The target is a CHAD domain-containing protein from an Acidobacteriota bacterium.

Target sequence: MPFEPGETTQSVAIKVLLELHNQILIHEAGAIRGEIEAIHDMRVAIRRVRSALANFALCINPVIRQRARAELENLAAALGEVRDLDVMIESLQAVMIKRPVEDRVHIDALIKRLKRRRKAHHRKLLGYLAGADFAELRMESFTLGIEA

Starting antibody Fv, numbered sequentially along each chain: VH: EVQLQQSGPELVQPGASVKISCKTSGYGSTLRYWHWVKQSHGKSLEWIGGINPNRLRASYKQSFKDKATLTVDKSSSTAYMELNSLTSEDSAVYYCATGPFQYWGQGTLVTVSA VL: DILLTQSPAILSVSPGERVSFSCRASQSLGLYVHWFQQRINGSPRLLIEYANILSSGIPSRFSGSGSGTDFTLTINSVESEDIADYYCQQYYTIPYTFGSGTKLEIK

Predicted complex (target, then binder):
């Protein structure tokens, strides 16, 4: 994101935080549907917002920053639980394809158990995304804290 | 399970105030937001506002900012809504909800006599 | 504020019929739509979360579909106990808003 001459640190922080915030939002529908790539990308977007909040900490109202950080940590944990299972399932699927048919029964049984756990963790993520705290984070402008 | 018990019906005169309570029982969930919803006779539901007990912060629909005040007593798991300067337009059933909107109180009828 | 337009206002059907309720939003909601049932003198009852996920304890004859701006609640085979008002709600952004409702009647 190019910066213009004479731009203040506050103006730069606003532009960066607005862009990174939007990157979280564009993955919501895919994450709700349980899509592997959307959950991964949403997690990456959250890490980028957390980094920007730290990098611009002196420009941001501390109460707003602490609130956003806490909610992003909770969301990151919920997404991470699903992502970890996606990684394990993908690894096992790659191994299963390379095995003789008689070995595949045991690997397939393990994959099915992991998919059930994934469904449970995805339900927890859905509970978090439906919460008013996340709705406020979606509408909460980190940039309002910069003007204070 | 989670149950929300609201205070009983109120019959009041114009200009008065009322305070409605909503007590949560059932230990299976942590509640992050209490919502309040108005339903006038024969009409749809209207969100008034909500309050997060951990942040002591209330959000209001603009039309209710000067009408309603939301508070919470965490120790008793009870949410409150105070409605001030009542008029006949405030006559309605008022609901509390949580979880998010999975659990609803039974409603509190407020009647403002002309 | 996001406007939710429900149509029709009244549905009148016989038991066993399939019915659909429409909800249209004034802007995209993604999947952030609830559907509620409210029987006479009752509190709202959550039927559907995220436009298409059946809430716990709700009979499988209920289903939801749609995304973005157009949402549908369907009862595959109406039963007499389904007589109620049905509301959509958006929880995409504050202030949360509800549709005007559709009344289901049995002939």
């Amino acid at each position: 994101m190019p910066f213009e001459p004479g731009e203040t640190t506050q103006s730069v922080a606003i532009k960066v935080l607005l862009e990174l915030h939007n990157q979280i939002l564009i993955h919501e529908a895919g994450a709700i549907r349980g899509e592997i790539e959307a959950i991964h990308d949403m997690r990456v977007a959250i890490r980028r917002v957390r980094s920007a909040l730290a990098n611009f900490a002196l420009c941001i109202n501390p109460v707003i920053r602490q609130r956003a950080r806490a909610e992003l940590e909770n969301l990151a944990a919920a997404l991470g639980e699903v992502r970890d299972l996606d990684v394990m399932i993908e690894s096992l699927q790659a191994v299963m394809i390379k095995r003789p048919v008689e070995d595949r029964v045991h690997i397939d049984a393990l994959i099915k158990r992991l998919k059930r756990r994934r469904k449970a963790h995805h339900r927890k993520l859905l509970g978090y995304l439906a919460g008013a705290d996340f709705a406020e984070l979606r509408m909460e402008s980190f940039t309002l804290g910069i003007e204070a | 399970e989670v149950q929300l018990q609201q205070s009983g019906p109120e019959l009041v005169q114009p200009g008065a105030s009322v305070k409605i309570s909503c007590k949560t029982s059932g230990y299976g969930s942590t509640l992050r937001y209490w919502h309040w919803v108005k339903q006038s006779h024969g009409k749809s539901l209207e969100w008034i506002g909500g309050i997060n007990p951990n942040r002591l912060r209330a959000s209001y629909k603009q039309s209710f900012k000067d009408k309603a005040t939301l508070t919470v007593d965490k120790s008793s798991s009870t949410a409150y809504m105070e409605l001030n300067s009542l008029t006949s337009e405030d006559s309605a059933v008022y609901y509390c909800a949580t979880g998010p909107f999975q659990y609803w109180g039974q409603g509190t009828l407020v009647t403002v006599s002309a | 504020d996001i406007l939710l337009t429900q149509s029709p206002a009244i549905l009148s059907v016989s038991p066993g019929e399939r019915v659909s309720f429409s909800c249209r939003a004034s802007q995209s909601l993604g999947l952030y739509v609830h559907w509620f049932q409210q029987r006479i003198n009752g509190s709202p009852r959550l039927l559907i979360e995220y436009a298409n996920i059946l809430s716990s304890g709700i009979p499988s004859r209920f289903s939801g579909s749609g995304s973005g701006t157009d949402f549908t609640l369907t009862i595959n085979s109406v039963e007499s106990e389904d007589i109620a008002d049905y509301y959509c709600q958006q929880y995409y952004t504050i202030p949360y808003t509800f549709g005007s409702g559709t009344k289901l009647e049995i002939k």

All structures and outcomes here are computed predictions, untested by experiment.

The first variant makes light-chain Tyr91Thr and Tyr96Phe, both in CDR-L3. Tyr91 rests against target Ala130, and Tyr96 grazes target Ala132 and Ala135. Introduced into this binder, the pair is a predicted improvement for binding and becomes the current lead. Thr91 keeps the Ala130 contact, while Phe96 settles against target Ala130, Gly131 and Ala135. A ring without a hydroxyl plausibly suits this small-residue, nonpolar patch, though either edit could be responsible.

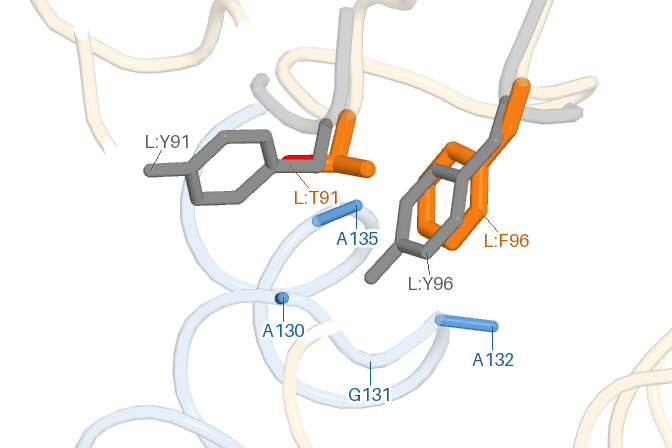
Light-chain Tyr91Thr and Tyr96Phe beside target Ala130, Gly131, Ala132 and Ala135, with old side chains gray, new ones orange and target residues blue. These views use one predicted model apiece and draw its polar contacts as dashes; the text goes by what most predictions agree on, which may be fewer bonds.

The next variant combines heavy-chain Asn52Phe with light-chain Phe96Tyr. Asn52, in CDR-H2, hydrogen-bonds to target Asp133, and Phe96 covers the alanine-rich patch. The variant's modelled grip is far looser than before. Phe52 gives up the hydrogen bond and leans on target Asn74, while Tyr96 hydrogen-bonds to the target backbone from Ala130 to Ala132. Those new bonds may not repay burying a hydroxyl and losing the Asp133 bond.

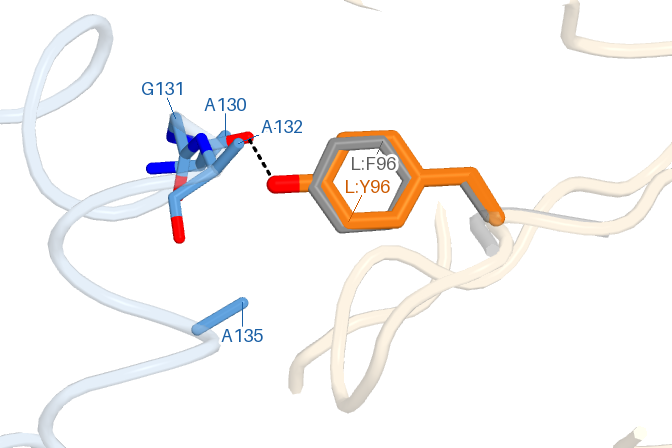
Light-chain Phe96Tyr with target Ala130, Gly131, Ala132 and Ala135.

Heavy-chain Arg55Tyr comes with light-chain Tyr50Leu. Arg55, in CDR-H2, touches target Ala70 and forms a salt bridge with Asp133. Tyr50, in CDR-L2, lies against target Ile32 and Leu126 and hydrogen-bonds to the backbone of Leu126 and Ala130. Once both edits are in the sequence, predicted affinity is much lower. The replacements keep the nonpolar contacts but lose the salt bridge and those hydrogen bonds, suggesting that nonpolar contact alone is insufficient at one or both sites.

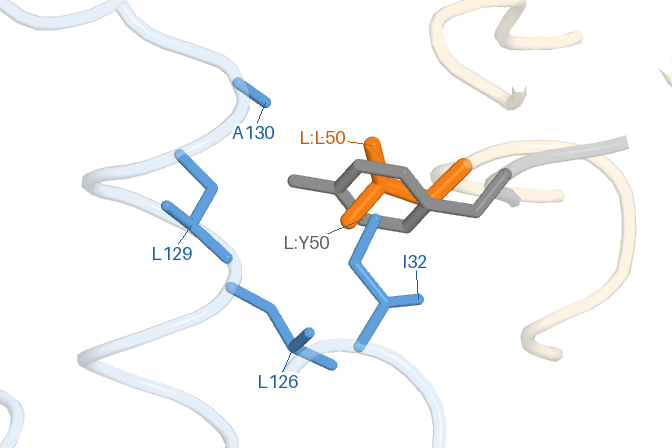
Light-chain Tyr50Leu with target Ile32, Leu126, Leu129 and Ala130.

Light-chain Tyr32Pro changes a CDR-L1 residue that lies against target Glu28, Leu129 and Arg138 and hydrogen-bonds to both charged residues. After this edit, the binder is expected to hold the target more loosely than the current lead does. Pro32 only brushes Arg138, and a new salt bridge from heavy-chain Arg32 to target Glu81 does not compensate. Proline lacks tyrosine's reach and hydroxyl, which probably explains the decline.

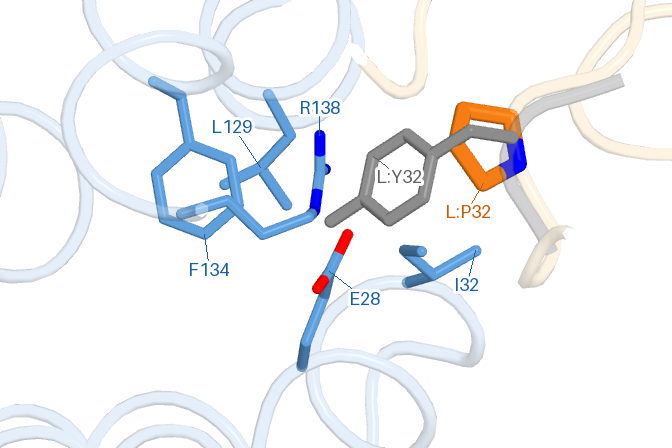
Light-chain Tyr32Pro with target Glu28, Ile32, Leu129, Phe134 and Arg138.

Heavy-chain Tyr27Pro is paired with light-chain Ile94Leu. Tyr27, in CDR-H1, has no lasting contact with the target, while Ile94, in CDR-L3, touches target Ala132 and Glu136. In this binder, the pair is a neutral change for predicted binding and is not kept. Pro27 also stays clear, and Leu94 keeps the same neighbours while adding target Ala135. Either aliphatic shape seems to fit there.

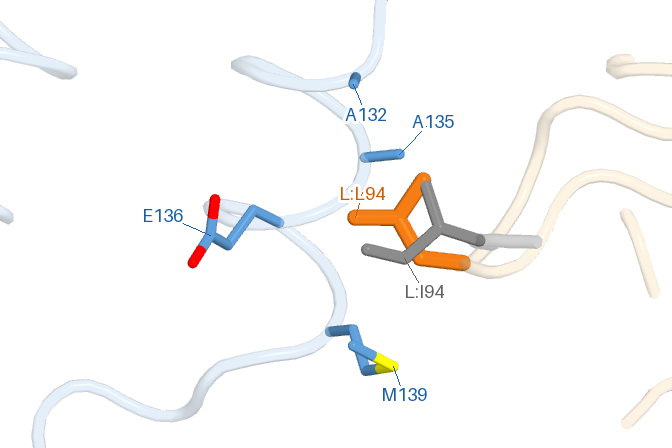
Light-chain Ile94Leu with target Ala132, Ala135, Glu136 and Met139.

Heavy-chain Asn52Thr and light-chain Tyr32His alter the hydrogen-bond partners of target Asp133 and of target Glu28 and Arg138, respectively. This variant's computed grip is far looser than the current lead's. Thr52 hardly reaches Asp133. His32 keeps both hydrogen bonds but loses target Leu129, and light-chain Leu31 and Ile53 slip off target Ala29 and Ile32. The missing Asp133 bond, the reduced nonpolar contact or both may be at fault.

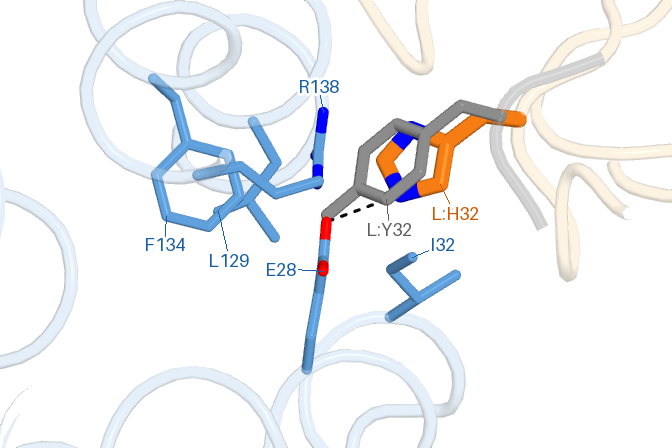
Light-chain Tyr32His with target Glu28, Ile32, Leu129, Phe134 and Arg138.

Light-chain Tyr32His returns alongside light-chain Tyr50Asp. This replaces both the tyrosine at target Glu28 and Arg138 and the one at target Ile32 and Leu126. With these edits in the sequence, expected affinity is much lower. The complex cannot be modelled reliably, so the new contacts are unknown. A short, charged aspartate is plausibly a poor match for the hydrophobic side chains and backbone carbonyls that Tyr50 meets.

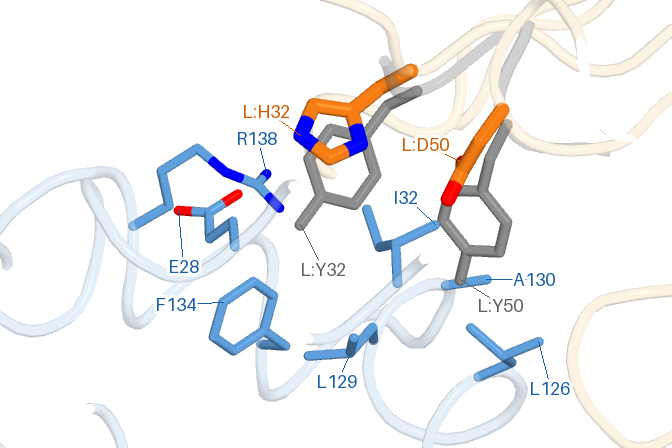
Light-chain Tyr32His and Tyr50Asp laid onto the earlier pose, with target Glu28, Ile32, Leu126, Ala130 and Arg138.

Heavy-chain Phe101Gly removes a CDR-H3 ring that only skims target Ala130. After this edit, the binder is predicted to hold on more tightly than the current lead does, and the variant takes its place. Gly101 makes no persistent contact, so the contacts do not explain the gain. Less bulk or a more flexible backbone may help the loop settle.

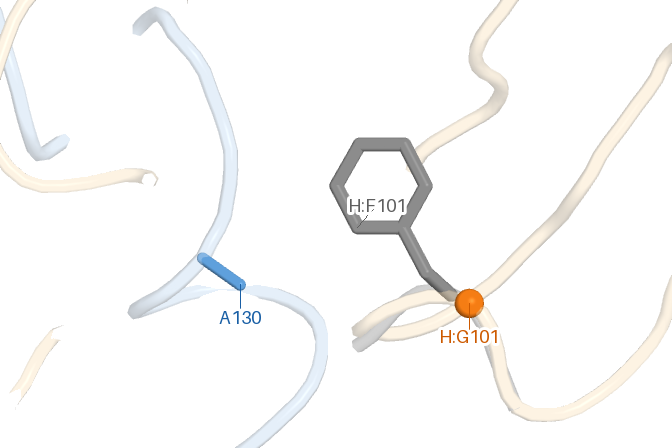
Heavy-chain Phe101Gly near target Ala130.

The next edits are heavy-chain Arg55Thr and Gly99Met. Arg55 touches target Ala70 and Asn74 and pairs with Asp133, while Gly99, in CDR-H3, grazes target Gly127. Introduced together, they are neutral for modelled binding, and the current lead stands. Thr55 loses the salt bridge, but heavy-chain Tyr33 gains a hydrogen bond to Asp133 and Met99 reaches target Ala130. The salt bridge appears dispensable, at least with these substitutes.

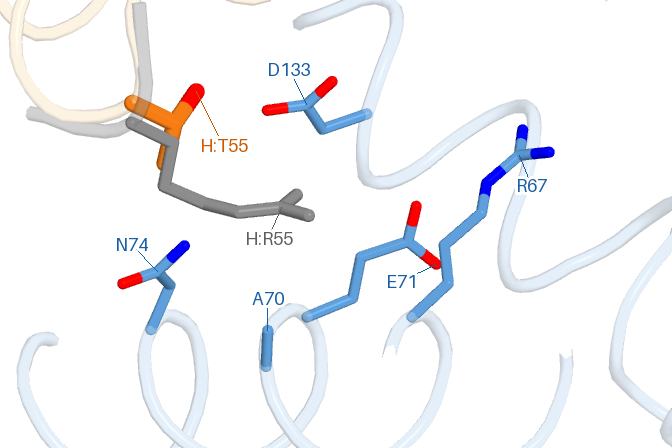
Heavy-chain Arg55Thr with target Arg67, Ala70, Glu71, Asn74 and Asp133.

Light-chain Tyr50Met and Thr91Trp both concern target Ala130, whose backbone Tyr50 hydrogen-bonds to and which Thr91 rests against. The variant's predicted grip is far looser than before. Met50 touches target Ile32, Leu129 and Ala130 without the hydrogen bonds, and Trp91 spreads across Ala130 and Gly131. Heavy-chain Ser59 and light-chain Ile94 both lose target Glu136. The large ring may shift the binder just as it loses the anchoring hydroxyl.

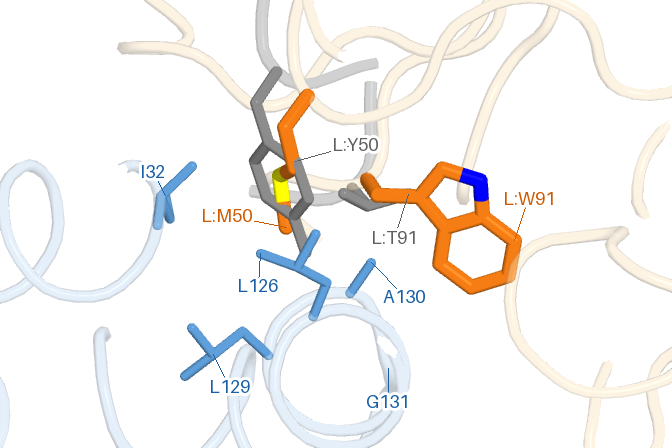
Light-chain Tyr50Met and Thr91Trp with target Ile32, Leu126, Leu129, Ala130 and Gly131.

Heavy-chain Tyr33Thr accompanies light-chain Tyr32Met. Tyr33, in CDR-H1, lies across target Gly131, Ala132 and Asp133. Tyr32 bonds to target Glu28 and Arg138 and now touches Ile32, Leu129 and Phe134. Once these edits are in, computed affinity is lower. Thr33 falls out of contact, while Met32 keeps Glu28, Ile32 and Arg138 as neighbours but makes no hydrogen bonds. Losing either tyrosine could account for the drop.

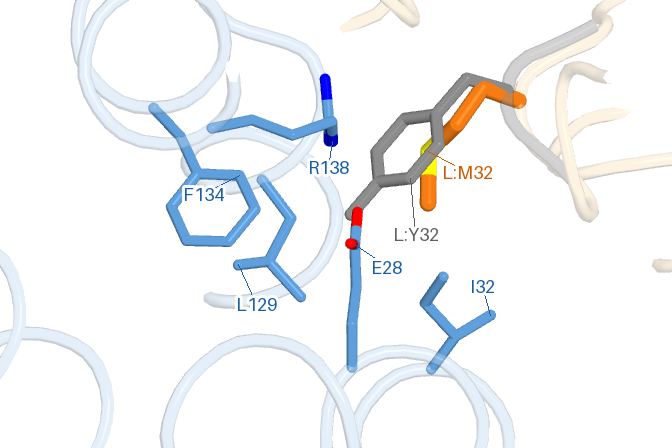
Light-chain Tyr32Met with target Glu28, Ile32, Leu129, Phe134 and Arg138.

Heavy-chain Ser29Gly and Arg32Ile both fall in CDR-H1. Ser29 has no regular target partner, whereas Arg32 touches target Ala78 and Tyr128 and forms a salt bridge with Glu81. After these edits, the binder is expected to hold on more tightly than the current lead does, and both are carried forward. Gly29 brushes target Lys124, and Ile32 loses the arginine's contacts. In CDR-H3, however, heavy-chain Pro100 now meets target Ala130 and Gln102 hydrogen-bonds to the backbone of target Arg123. The gain may come indirectly, from better seating of that loop.

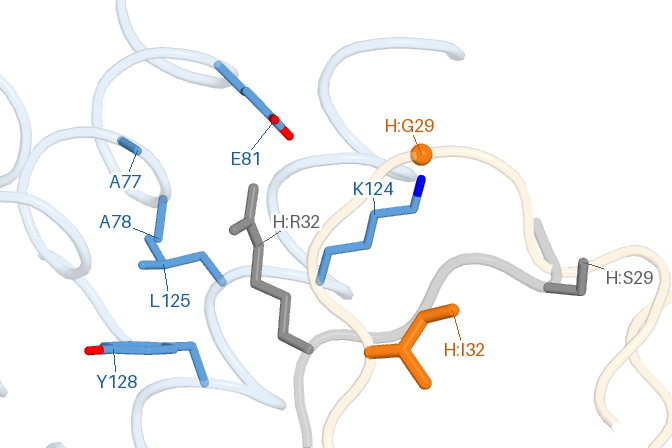
Heavy-chain Ser29Gly and Arg32Ile with target Ala78, Glu81, Lys124 and Tyr128.

Heavy-chain Thr30Asp and Gln102Asp add negative charge. Thr30, in CDR-H1, skims target Glu81, and Gln102 lies against target Arg123 and bonds to its backbone. In this binder, the pair is a neutral change for predicted binding and is left out. Asp30 grazes target Lys124, and Asp102 trades the glutamine's contacts for a salt bridge with Arg123, apparently a roughly even exchange.

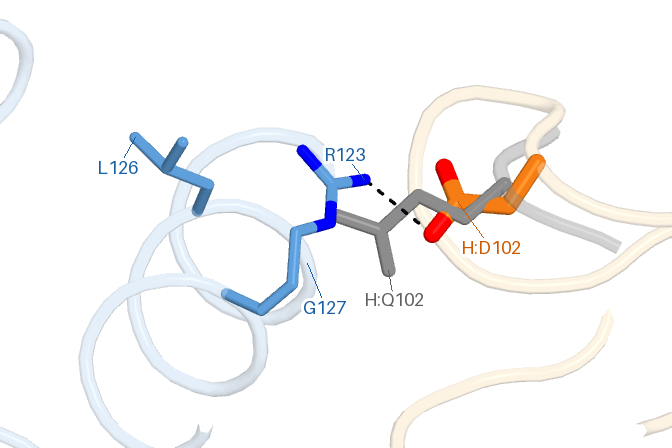
Heavy-chain Gln102Asp with target Arg123, Leu126 and Gly127.

Light-chain Thr91Ile and Phe96Asn revisit CDR-L3, where Thr91 touches target Ala130 and Phe96 covers target Ala130, Gly131, Ala132 and Ala135. This variant's modelled grip is far looser than before. Ile91 keeps Ala130 and gains a backbone hydrogen bond to target Arg138, but the small, polar Asn96 leaves the patch. Heavy-chain Pro100 and Gln102 also lose their contacts, so the harm may extend into CDR-H3.

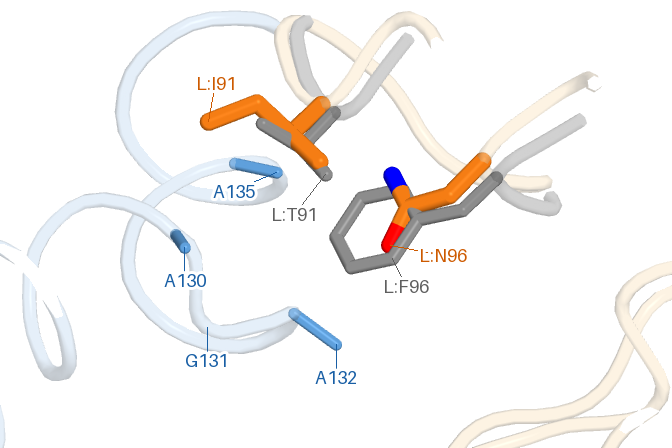
Light-chain Thr91Ile and Phe96Asn with target Ala130, Gly131, Ala132 and Ala135.

Light-chain Thr91Ile is then made alone, replacing the threonine against target Ala130. With this edit in the sequence, predicted affinity is much lower. Ile91 still touches Ala130, but light-chain Phe96 and heavy-chain Pro100 no longer do, and heavy-chain Gln102 loses its bond to target Arg123. The bulkier branched side chain probably displaces its neighbours. Since this edit is so costly alone, the previous variant says little about Asn96.

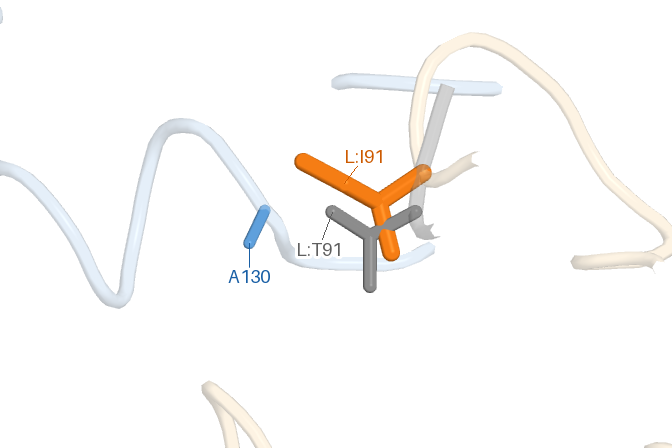
Light-chain Thr91Ile against target Ala130.

The best design carries heavy-chain Ser29Gly, Arg32Ile and Phe101Gly with light-chain Tyr91Thr and Tyr96Phe, and is predicted to bind far better than the start, with a confidently modelled interface.

Final sequence: VH: EVQLQQSGPELVQPGASVKISCKTSGYGGTLIYWHWVKQSHGKSLEWIGGINPNRLRASYKQSFKDKATLTVDKSSSTAYMELNSLTSEDSAVYYCATGPGQYWGQGTLVTVSA VL: DILLTQSPAILSVSPGERVSFSCRASQSLGLYVHWFQQRINGSPRLLIEYANILSSGIPSRFSGSGSGTDFTLTINSVESEDIADYYCQQTYTIPFTFGSGTKLEIK

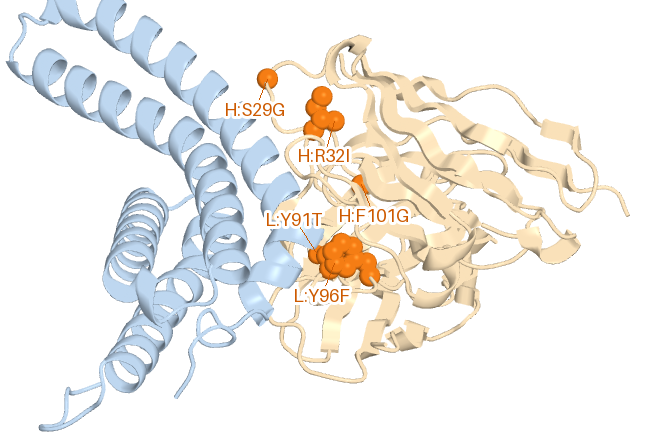
The final complex, with the target pale blue, the binder pale orange and side chains that differ from the start as orange spheres.

The predictions favor a close fit around target Ala130 through Ala135, with a small threonine at light-chain 91, phenylalanine at light-chain 96, an aliphatic residue at light-chain 94 and proline at heavy-chain 100. They favor tyrosine at light-chain 32, bridging target Glu28 and Arg138, and at light-chain 50, combining hydrophobic contact with backbone hydrogen bonds. Heavy-chain Asn52 appears worth keeping for target Asp133, though it and light-chain Tyr50 are only ever changed alongside other edits. Glycine is favored at heavy-chain 101, as is the pairing of heavy-chain Gly29 and Ile32. Salt bridges from heavy-chain 32, 55 and 102 look optional. The changes to avoid are isoleucine or, less certainly, tryptophan at light-chain 91, and swaps of the two light-chain tyrosines that sacrifice either their nonpolar reach or their hydrogen bonds.